The antibody Fv covered a patch of a UPF0231 family protein from Parashewanella, made up of a partly hydrophobic face of β-strands, a short helix and an adjoining acidic loop.

Target sequence: MDFEFRHSTFDDSIHAFFSMEHHALGRWFTEELSQQPDTISKIELVIEELQSGKRHEWKLIGRTLSLELHRDQALIVDNSLGIDCEEDLQEDMNLYDSELTATCGLEDFEQALMSFKSFVKN

Starting Fv: VH: QVQLQQSDAELVKPGASVKISCKASGYNFTIYAQHWAKQKPEQGLEWIGYIFLRLGLIKYNEKFKGKATLTADKSSSTAYMQLNSLTSEDSAVYFCKRGRGTHWGQGTTLTVSS VL: DIQMTQSPASLSVSVGETVTITCRASENIFDFVAWYQQKQGKSPQLLVYAANKLADGVPSRFSGSGSGTQYSLKINSLQSEDFGSYYCQHGVFFELTFGGGTRLEIK

The two are predicted to dock like this:
Amino acid sequence: MDFEFRHSTFDDSIHAFFSMEHHALGRWFTEELSQQPDTISKIELVIEELQSGKRHEWKLIGRTLSLELHRDQALIVDNSLGIDCEEDLQEDMNLYDSELTATCGLEDFEQALMSFKSFVKN
Amino acid sequence: QVQLQQSDAELVKPGASVKISCKASGYNFTIYAQHWAKQKPEQGLEWIGYIFLRLGLIKYNEKFKGKATLTADKSSSTAYMQLNSLTSEDSAVYFCKRGRGTHWGQGTTLTVSS
Amino acid sequence: DIQMTQSPASLSVSVGETVTITCRASENIFDFVAWYQQKQGKSPQLLVYAANKLADGVPSRFSGSGSGTQYSLKINSLQSEDFGSYYCQHGVFFELTFGGGTRLEIK
């Protein structure tokens, strides 16, 4: 899993760039975590609890993208996928492409989180 | 045409187990969550959990952990819910539902009677 | 898990009245709320999704509103076919969590 964080030269906002399979992780860091950086400390604690077996899962609701952590993986899901509506999928559409969902190992997620933490420290 | 066909009503004794099925047709079974819900007579809807094959996820409402077990068969596009250690409190109508949509099964009535 | 607290539990009202049913989530659910109507012996039918979007074929006398943790379903000029049960539901994390329901009865 490849990733990079940058400041925008126009407005100093933080942008995360992840490999194609993990675009939704990039969206989550950019749109959700960067707006709520105090959450990093909570997520670190949760990861430790998951790794020790004190916790089995944890969920964080975002405005658009939500994070779910398990002992062995992290899941990002665009909230739009849970909307009950009358729209059916077209046969050529892939609802679960890398823009709307991403999964990675919990340790890979932890590495990305720690890298982001270092980045936002200045 | 999306359809969810549930198995027939069940009459079982306390302490037994039951397995209710929900056969899906008219859509790709693996890319939607398959939900289950419980409704006792004249009472509200309770979400039991879902199974989501594409994401490899099975999730339960905490209230139903240990009571319900969710499985699915890709080749037959059928979701299953097993209920264990049945009591009169498990007497209800059980619905399956496809995630992201308006499609419900017709319901399966379970009666637990001594 | 996210709790949905729905009120009132029941209402007894007359045809032509306006009804408001409320739902409170235990945390911000960012408008990912649906409202269902259920007639006795039937599967639930979607009325409103995404807090304020009316499902196809639902009469315009139904409307949804709210944000954050507080959401409402309003029925203007109640009709005889509107009696039944109503449920709020959130869909975050692919969950199908319902409020306790509101039984709407004829006075």
């Amino acid at each position: 899993m490849d990733f990079e964080f940058r400041h925008s030269t126009f407005d100093d906002s933080i942008h995360a760039f992840f490999s194609m399979e993990h675009h939704a992780l990039g969206r989550w860091f950019t749109e959700e975590l960067s707006q709520q950086p105090d959450t990093i400390s909570k997520i670190e604690l949760v990861i430790e609890e998951l790794q020790s077996g004190k916790r089995h899962e944890w969920k964080l609701i975002g405005r658009t993208l939500s994070l779910e952590l398990h002992r062995d993986q992290a899941l990002i899901v665009d909230n739009s996928l849970g909307i009950d509506c009358e729209e059916d999928l077209q046969e050529d559409m892939n609802l679960y492409d890398s823009e709307l969902t991403a999964t990675c190992g919990l340790e890979d997620f932890e590495q990305a989180l720690m890298s982001f933490k270092s980045f936002v420290k200045n | 045409q999306v359809q969810l066909q549930q198995s027939d009503a069940e009459l079982v004794k306390p302490g037994a187990s039951v397995k209710i099925s929900c056969k899906a047709s008219g859509y790709n079974f693996t890319i939607y969550a398959q939900h289950w819900a419980k409704q006792k007579p004249e009472q509200g809807l309770e979400w039991i959990g879902y199974i989501f094959l594409r994401l490899g996820l099975i999730k339960y409402n905490e209230k139903f952990k240990g009571k319900a077990t969710l499985t699915a068969d890709k080749s037959s596009s059928t979701a299953y819910m097993q209920l264990n250690s049945l009591t009169s409190e498990d007497s209800a109508v059980y619905f399956c539902k496809r995630g992201r949509g308006t499609h419900w099964g017709q319901g399966t009535t379970l009666t637990v009677s001594s | 898990d996210i709790q949905m607290t729905q009120s009132p539990a029941s209402l007894s009202v007359s045809v032509g009245e306006t009804v408001t049913i409320t739902c409170r989530a235990s945390e911000n659910i960012f408008d990912f709320v649906a409202w269902y109507q259920q007639k006795q012996g039937k599967s639930p039918q979607l009325l409103v999704y995404a807090a304020n979007k009316l499902a196809d074929g639902v009469p315009s006398r139904f409307s949804g509103s709210g944000s954050g943790t507080q959401y409402s379903l309003k029925i203007n000029s109640l009709q005889s076919e509107d009696f039944g049960s109503y449920y709020c539901q959130h869909g975050v994390f692919f969950e199908l969590t319902f409020g306790g329901g509101t039984r709407l009865e004829i006075k």

All structures and binding outcomes here were computed predictions, not measurements. Antibody residues are marked HC (heavy chain) or LC (light chain) and numbered sequentially along each; unmarked residues are the target's. Each candidate was built on, and compared with, the best design so far, the incumbent.

The first candidate paired HC G101V with LC D56E. HC Gly101, in CDR-H3, had grazed Ile83, Asp84 and Cys85, while LC Asp56 lay near the like-charged Glu86. The pair was predicted to diminish binding sharply, and no reliable pose emerged. Valine may have crowded the loop, and glutamate would not have removed the repulsion, but their effects could not be separated.

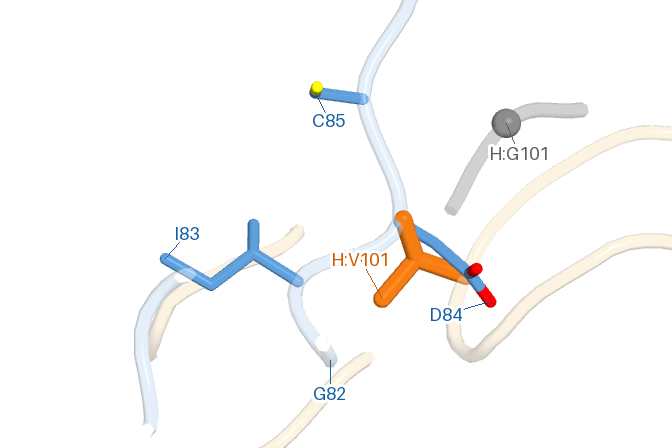
HC G101V, overlaid on the earlier pose beside Gly82 to Cys85, with the old side chain gray, the new one orange and target residues blue. The close-ups each come from a single predicted structure, whose polar contacts are dashed; the text follows the consensus of the predictions, so the two can differ.

HC Y32D replaced a CDR-H1 tyrosine that rested on Leu89. The calculation disfavored it. Aspartate only brushed Tyr96, and neighboring HC Ile31 also lost Leu89, suggesting that a small, charged group could not sustain this hydrophobic contact.

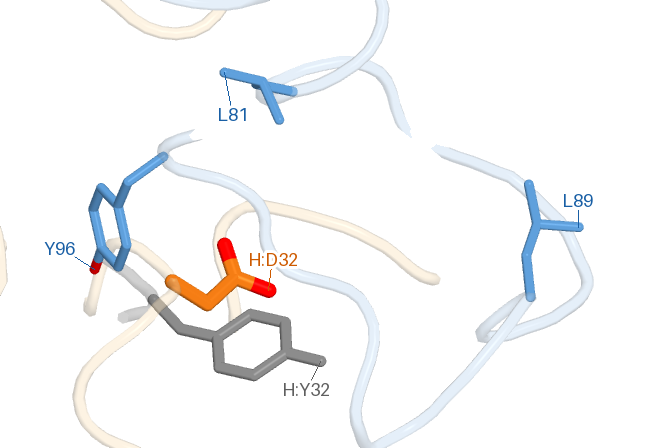
HC Y32D with Leu81, Leu89 and Tyr96.

HC L57S, HC G101F and LC V92Y came together, altering a leucine against Leu75, the glycine by the acidic loop and a valine against Ile61. This candidate was far inferior by the score and could not be placed confidently. Lost packing at the serine or crowding by either ring could have been responsible.

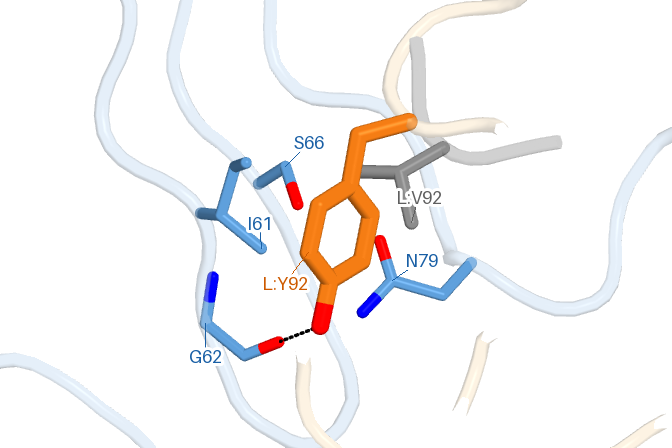
LC V92Y with Ile61, Gly62, Ser66 and Asn79.

HC I31D changed an isoleucine that touched Leu89 and Tyr96 and made a backbone hydrogen bond to the latter. It was predicted to be neutral, and the incumbent stayed. The hydrogen bond survived without the packing, while LC Phe93 gained contact with Leu67 and Glu68. Either the isoleucine side chain mattered little or that gain offset its loss.

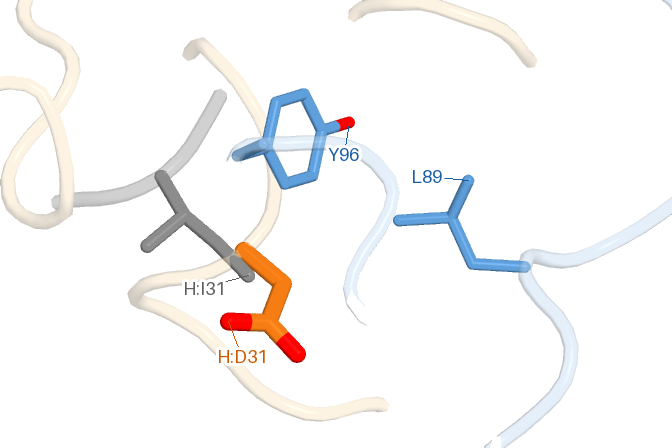
HC I31D with Leu89 and Tyr96.

HC G101Y tested the glycine bordering Ile83 to Cys85 on its own, and was predicted to be deleterious. Tyrosine packed on Cys85 and formed a backbone hydrogen bond with Asp84, but the pose shifted, breaking the salt bridges from HC Lys97 to Asp84 and HC Arg98 to Asp88. Accommodating the ring apparently cost more than it returned.

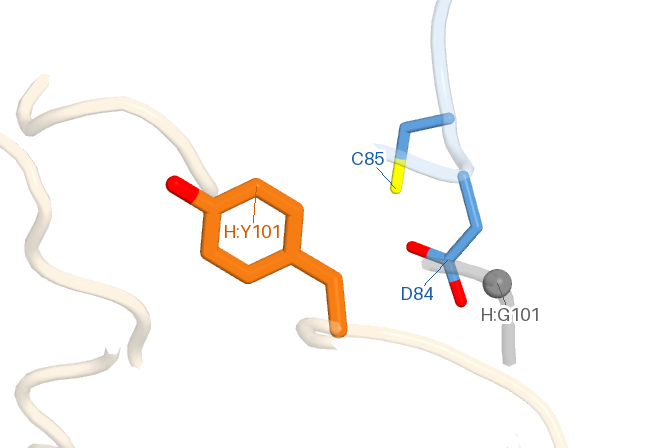
HC G101Y with Asp84 and Cys85, the earlier binder overlaid on the new pose.

The next candidate combined HC K59H, LC D56R and LC F94Y. The lysine had formed salt bridges with Glu57 and Glu68, the aspartate had sat near Glu86, and the phenylalanine had lain on Val77. Predicted binding diminished. Arginine made a backbone hydrogen bond with Glu86 and tyrosine extended to Leu81 and Gly82, but histidine kept neither salt bridge, a plausible though unisolated cause.

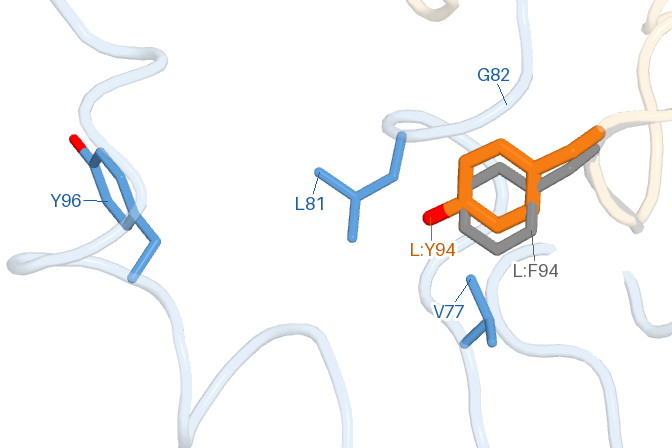
LC F94Y with Val77, Leu81, Gly82 and Tyr96.

LC L96M, at a CDR-L3 position lacking any stable target contact, left the score essentially unchanged and was not kept. Methionine found no lasting partner either. The salt bridge from LC Asp1 to the target's Lys59 disappeared at no evident cost.

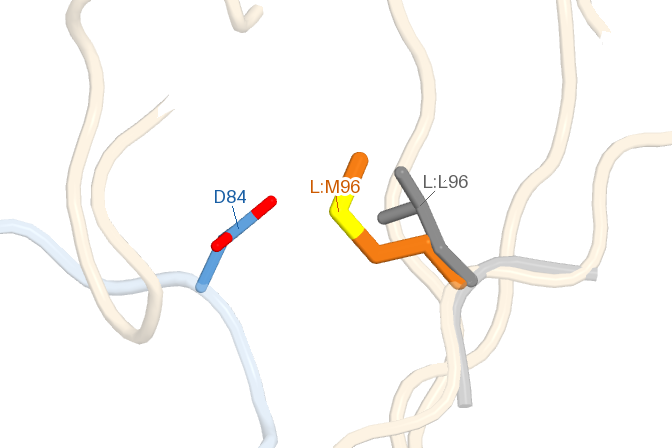
LC L96M with Asp84.

LC F93L changed another CDR-L3 residue without a persistent contact. It was predicted to boost binding and became the incumbent. Leucine packed against Val77, Leu81 and Gly82, and adjacent LC Phe94 gained a backbone hydrogen bond to the target's Lys59. The smaller side chain probably let the loop settle more closely against the strands.

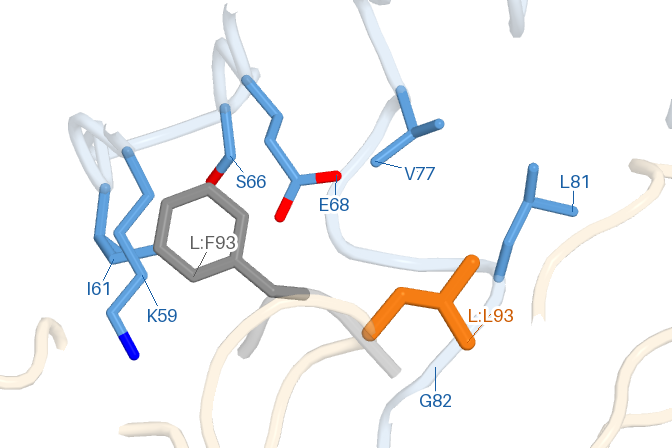
LC F93L with Lys59, Ile61, Ser66, Glu68, Val77, Leu81 and Gly82.

LC V92M and LC F94Q flanked that leucine. The valine now touched Ile61 and Asn79, and the phenylalanine spread over Ser66, Leu67, Glu68, Leu75 and Val77. The calculation strongly disfavored the pair and gave no dependable pose. Trading a broadly packed ring for a polar amide seemed the likelier problem, although methionine may have contributed.

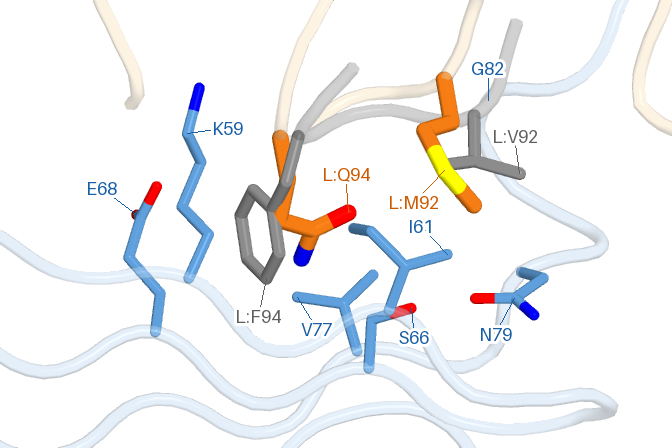
LC F94Q and V92M with Lys59, Ile61, Ser66, Glu68, Val77, Asn79 and Gly82.

Then came HC G99T, LC F32Y and LC Y49R. The glycine had skimmed Ile83 and Asp84, the phenylalanine had touched Asn79 and Ile83, and the framework tyrosine had lain along Cys85 to Glu87, hydrogen bonding to the last. The trio was predicted to be beneficial and was carried forward. In a shifted pose, threonine reached Leu95, LC Tyr32 kept the phenylalanine's partners, and arginine packed on Ile83 while forming a salt bridge with Glu86. These gains presumably outweighed the loss of HC contacts with Asp88 and Leu89, though no single substitution could be credited.

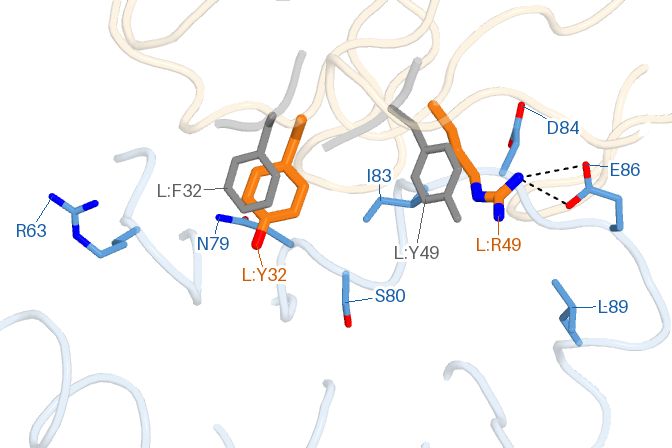
LC F32Y and Y49R with Arg63, Asn79, Ser80, Ile83, Asp84, Glu86 and Leu89.

HC G101S and LC V92L revisited the glycine, now just touching Asp84 and Cys85, and the valine on Ile61. Superior by the score, this candidate became the incumbent. Serine still made only glancing contact, whereas leucine spanned Ile61 and Asn79. Better aliphatic packing may explain the gain, with serine small enough to be tolerated, but neither was tested alone.

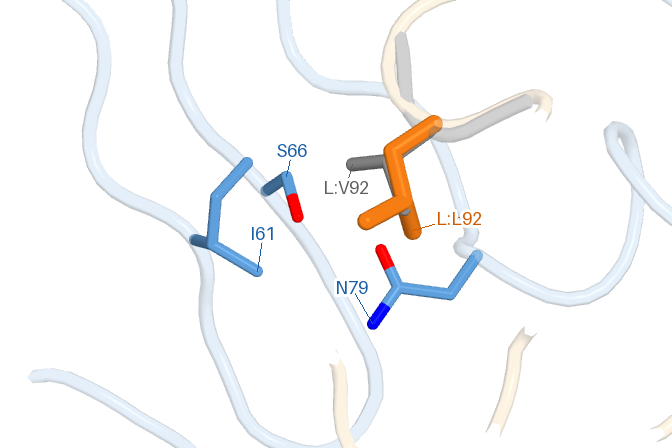
LC V92L with Ile61, Ser66 and Asn79.

HC R100W and LC L93R replaced two well-connected residues. The arginine had packed on Leu81 and Leu95 and hydrogen bonded to the backbones of Ser80 and Cys85; the leucine now nestled among the target's Lys59, Ile61, Ser66, Leu67, Glu68 and Val77. Predicted binding fell steeply, leaving no credible pose. Tryptophan may have fitted poorly by the helix, or the new arginine may have buried a charge beside that lysine.

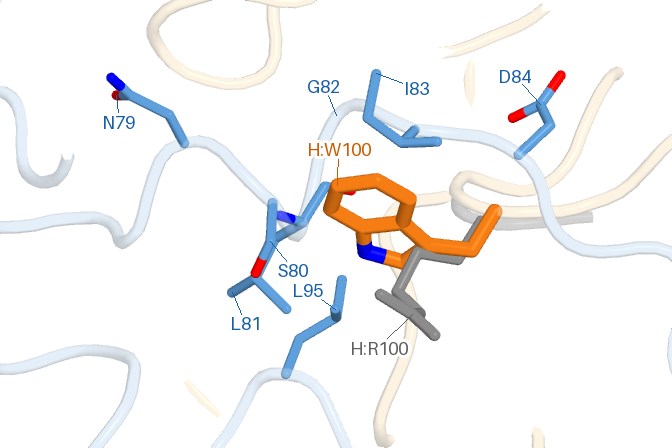
HC R100W, overlaid on the earlier pose, with Asn79 to Asp84 and Leu95.

LC R49Y restored tyrosine in place of the arginine contacting Ile83 and Glu86, while LC F94L replaced the ring touching Val77, Leu81, Leu95 and Thr101. Together they were predicted to be deleterious. Tyrosine packed on Ile83 and Cys85 without the salt bridge, and leucine retained only Val77 and Leu81. Either loss could have accounted for the decline.

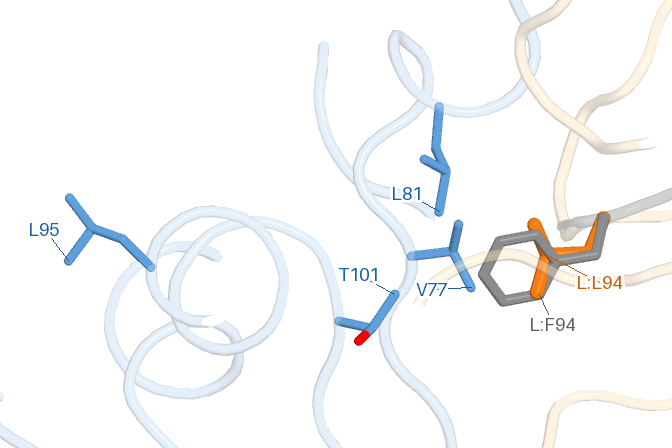
LC F94L with Val77, Leu81, Leu95 and Thr101.

HC F52W enlarged a CDR-H2 ring that sat on Leu95, and proved inferior by the score. Tryptophan contacted Tyr96 instead, and HC Leu55 and HC Arg100 gained packing. The contacts did not clearly explain the result, though leaving Leu95 may have mattered.

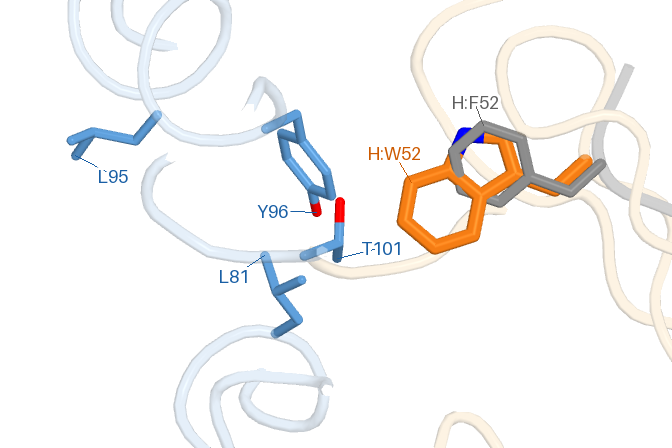
HC F52W with Leu81, Leu95, Tyr96 and Thr101.

The best design therefore carried HC G99T and G101S with LC F32Y, Y49R, V92L and F93L. It had a confidently modelled interface and was predicted to bind far better than the starting Fv.

Final Fv: VH: QVQLQQSDAELVKPGASVKISCKASGYNFTIYAQHWAKQKPEQGLEWIGYIFLRLGLIKYNEKFKGKATLTADKSSSTAYMQLNSLTSEDSAVYFCKRTRSTHWGQGTTLTVSS VL: DIQMTQSPASLSVSVGETVTITCRASENIFDYVAWYQQKQGKSPQLLVRAANKLADGVPSRFSGSGSGTQYSLKINSLQSEDFGSYYCQHGLLFELTFGGGTRLEIK

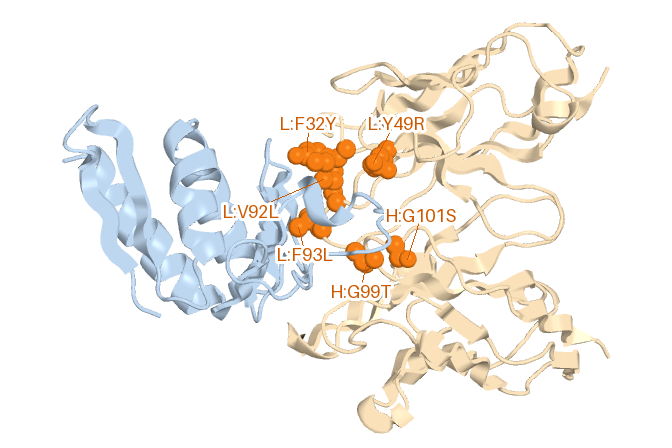
The final complex, target pale blue and binder pale orange, with side chains that differ from the start as orange spheres.

Overall, the predictions favored a hydrophobic CDR-L3 across Ile61, Val77 and Leu81, with leucines at LC 92 and 93 and phenylalanine at LC 94. Aromatic rings completed the packing: LC Phe30 on Ile61, LC Tyr32 on Ile83, and HC Tyr32 and HC Phe52 on Leu95. Around these, the favored design met acidic residues with positive charge, using HC Lys59 for Glu57 and Glu68, HC Lys97 for Asp84 and LC Arg49 for Glu86, while HC Arg100 held the helix. The calculation disfavored a large ring at HC 101, tryptophan at HC 52 and aspartate at HC 32. Evidence from combined substitutions also argued, less firmly, against removing those positive charges or putting glutamine or arginine into the hydrophobic tip of CDR-L3.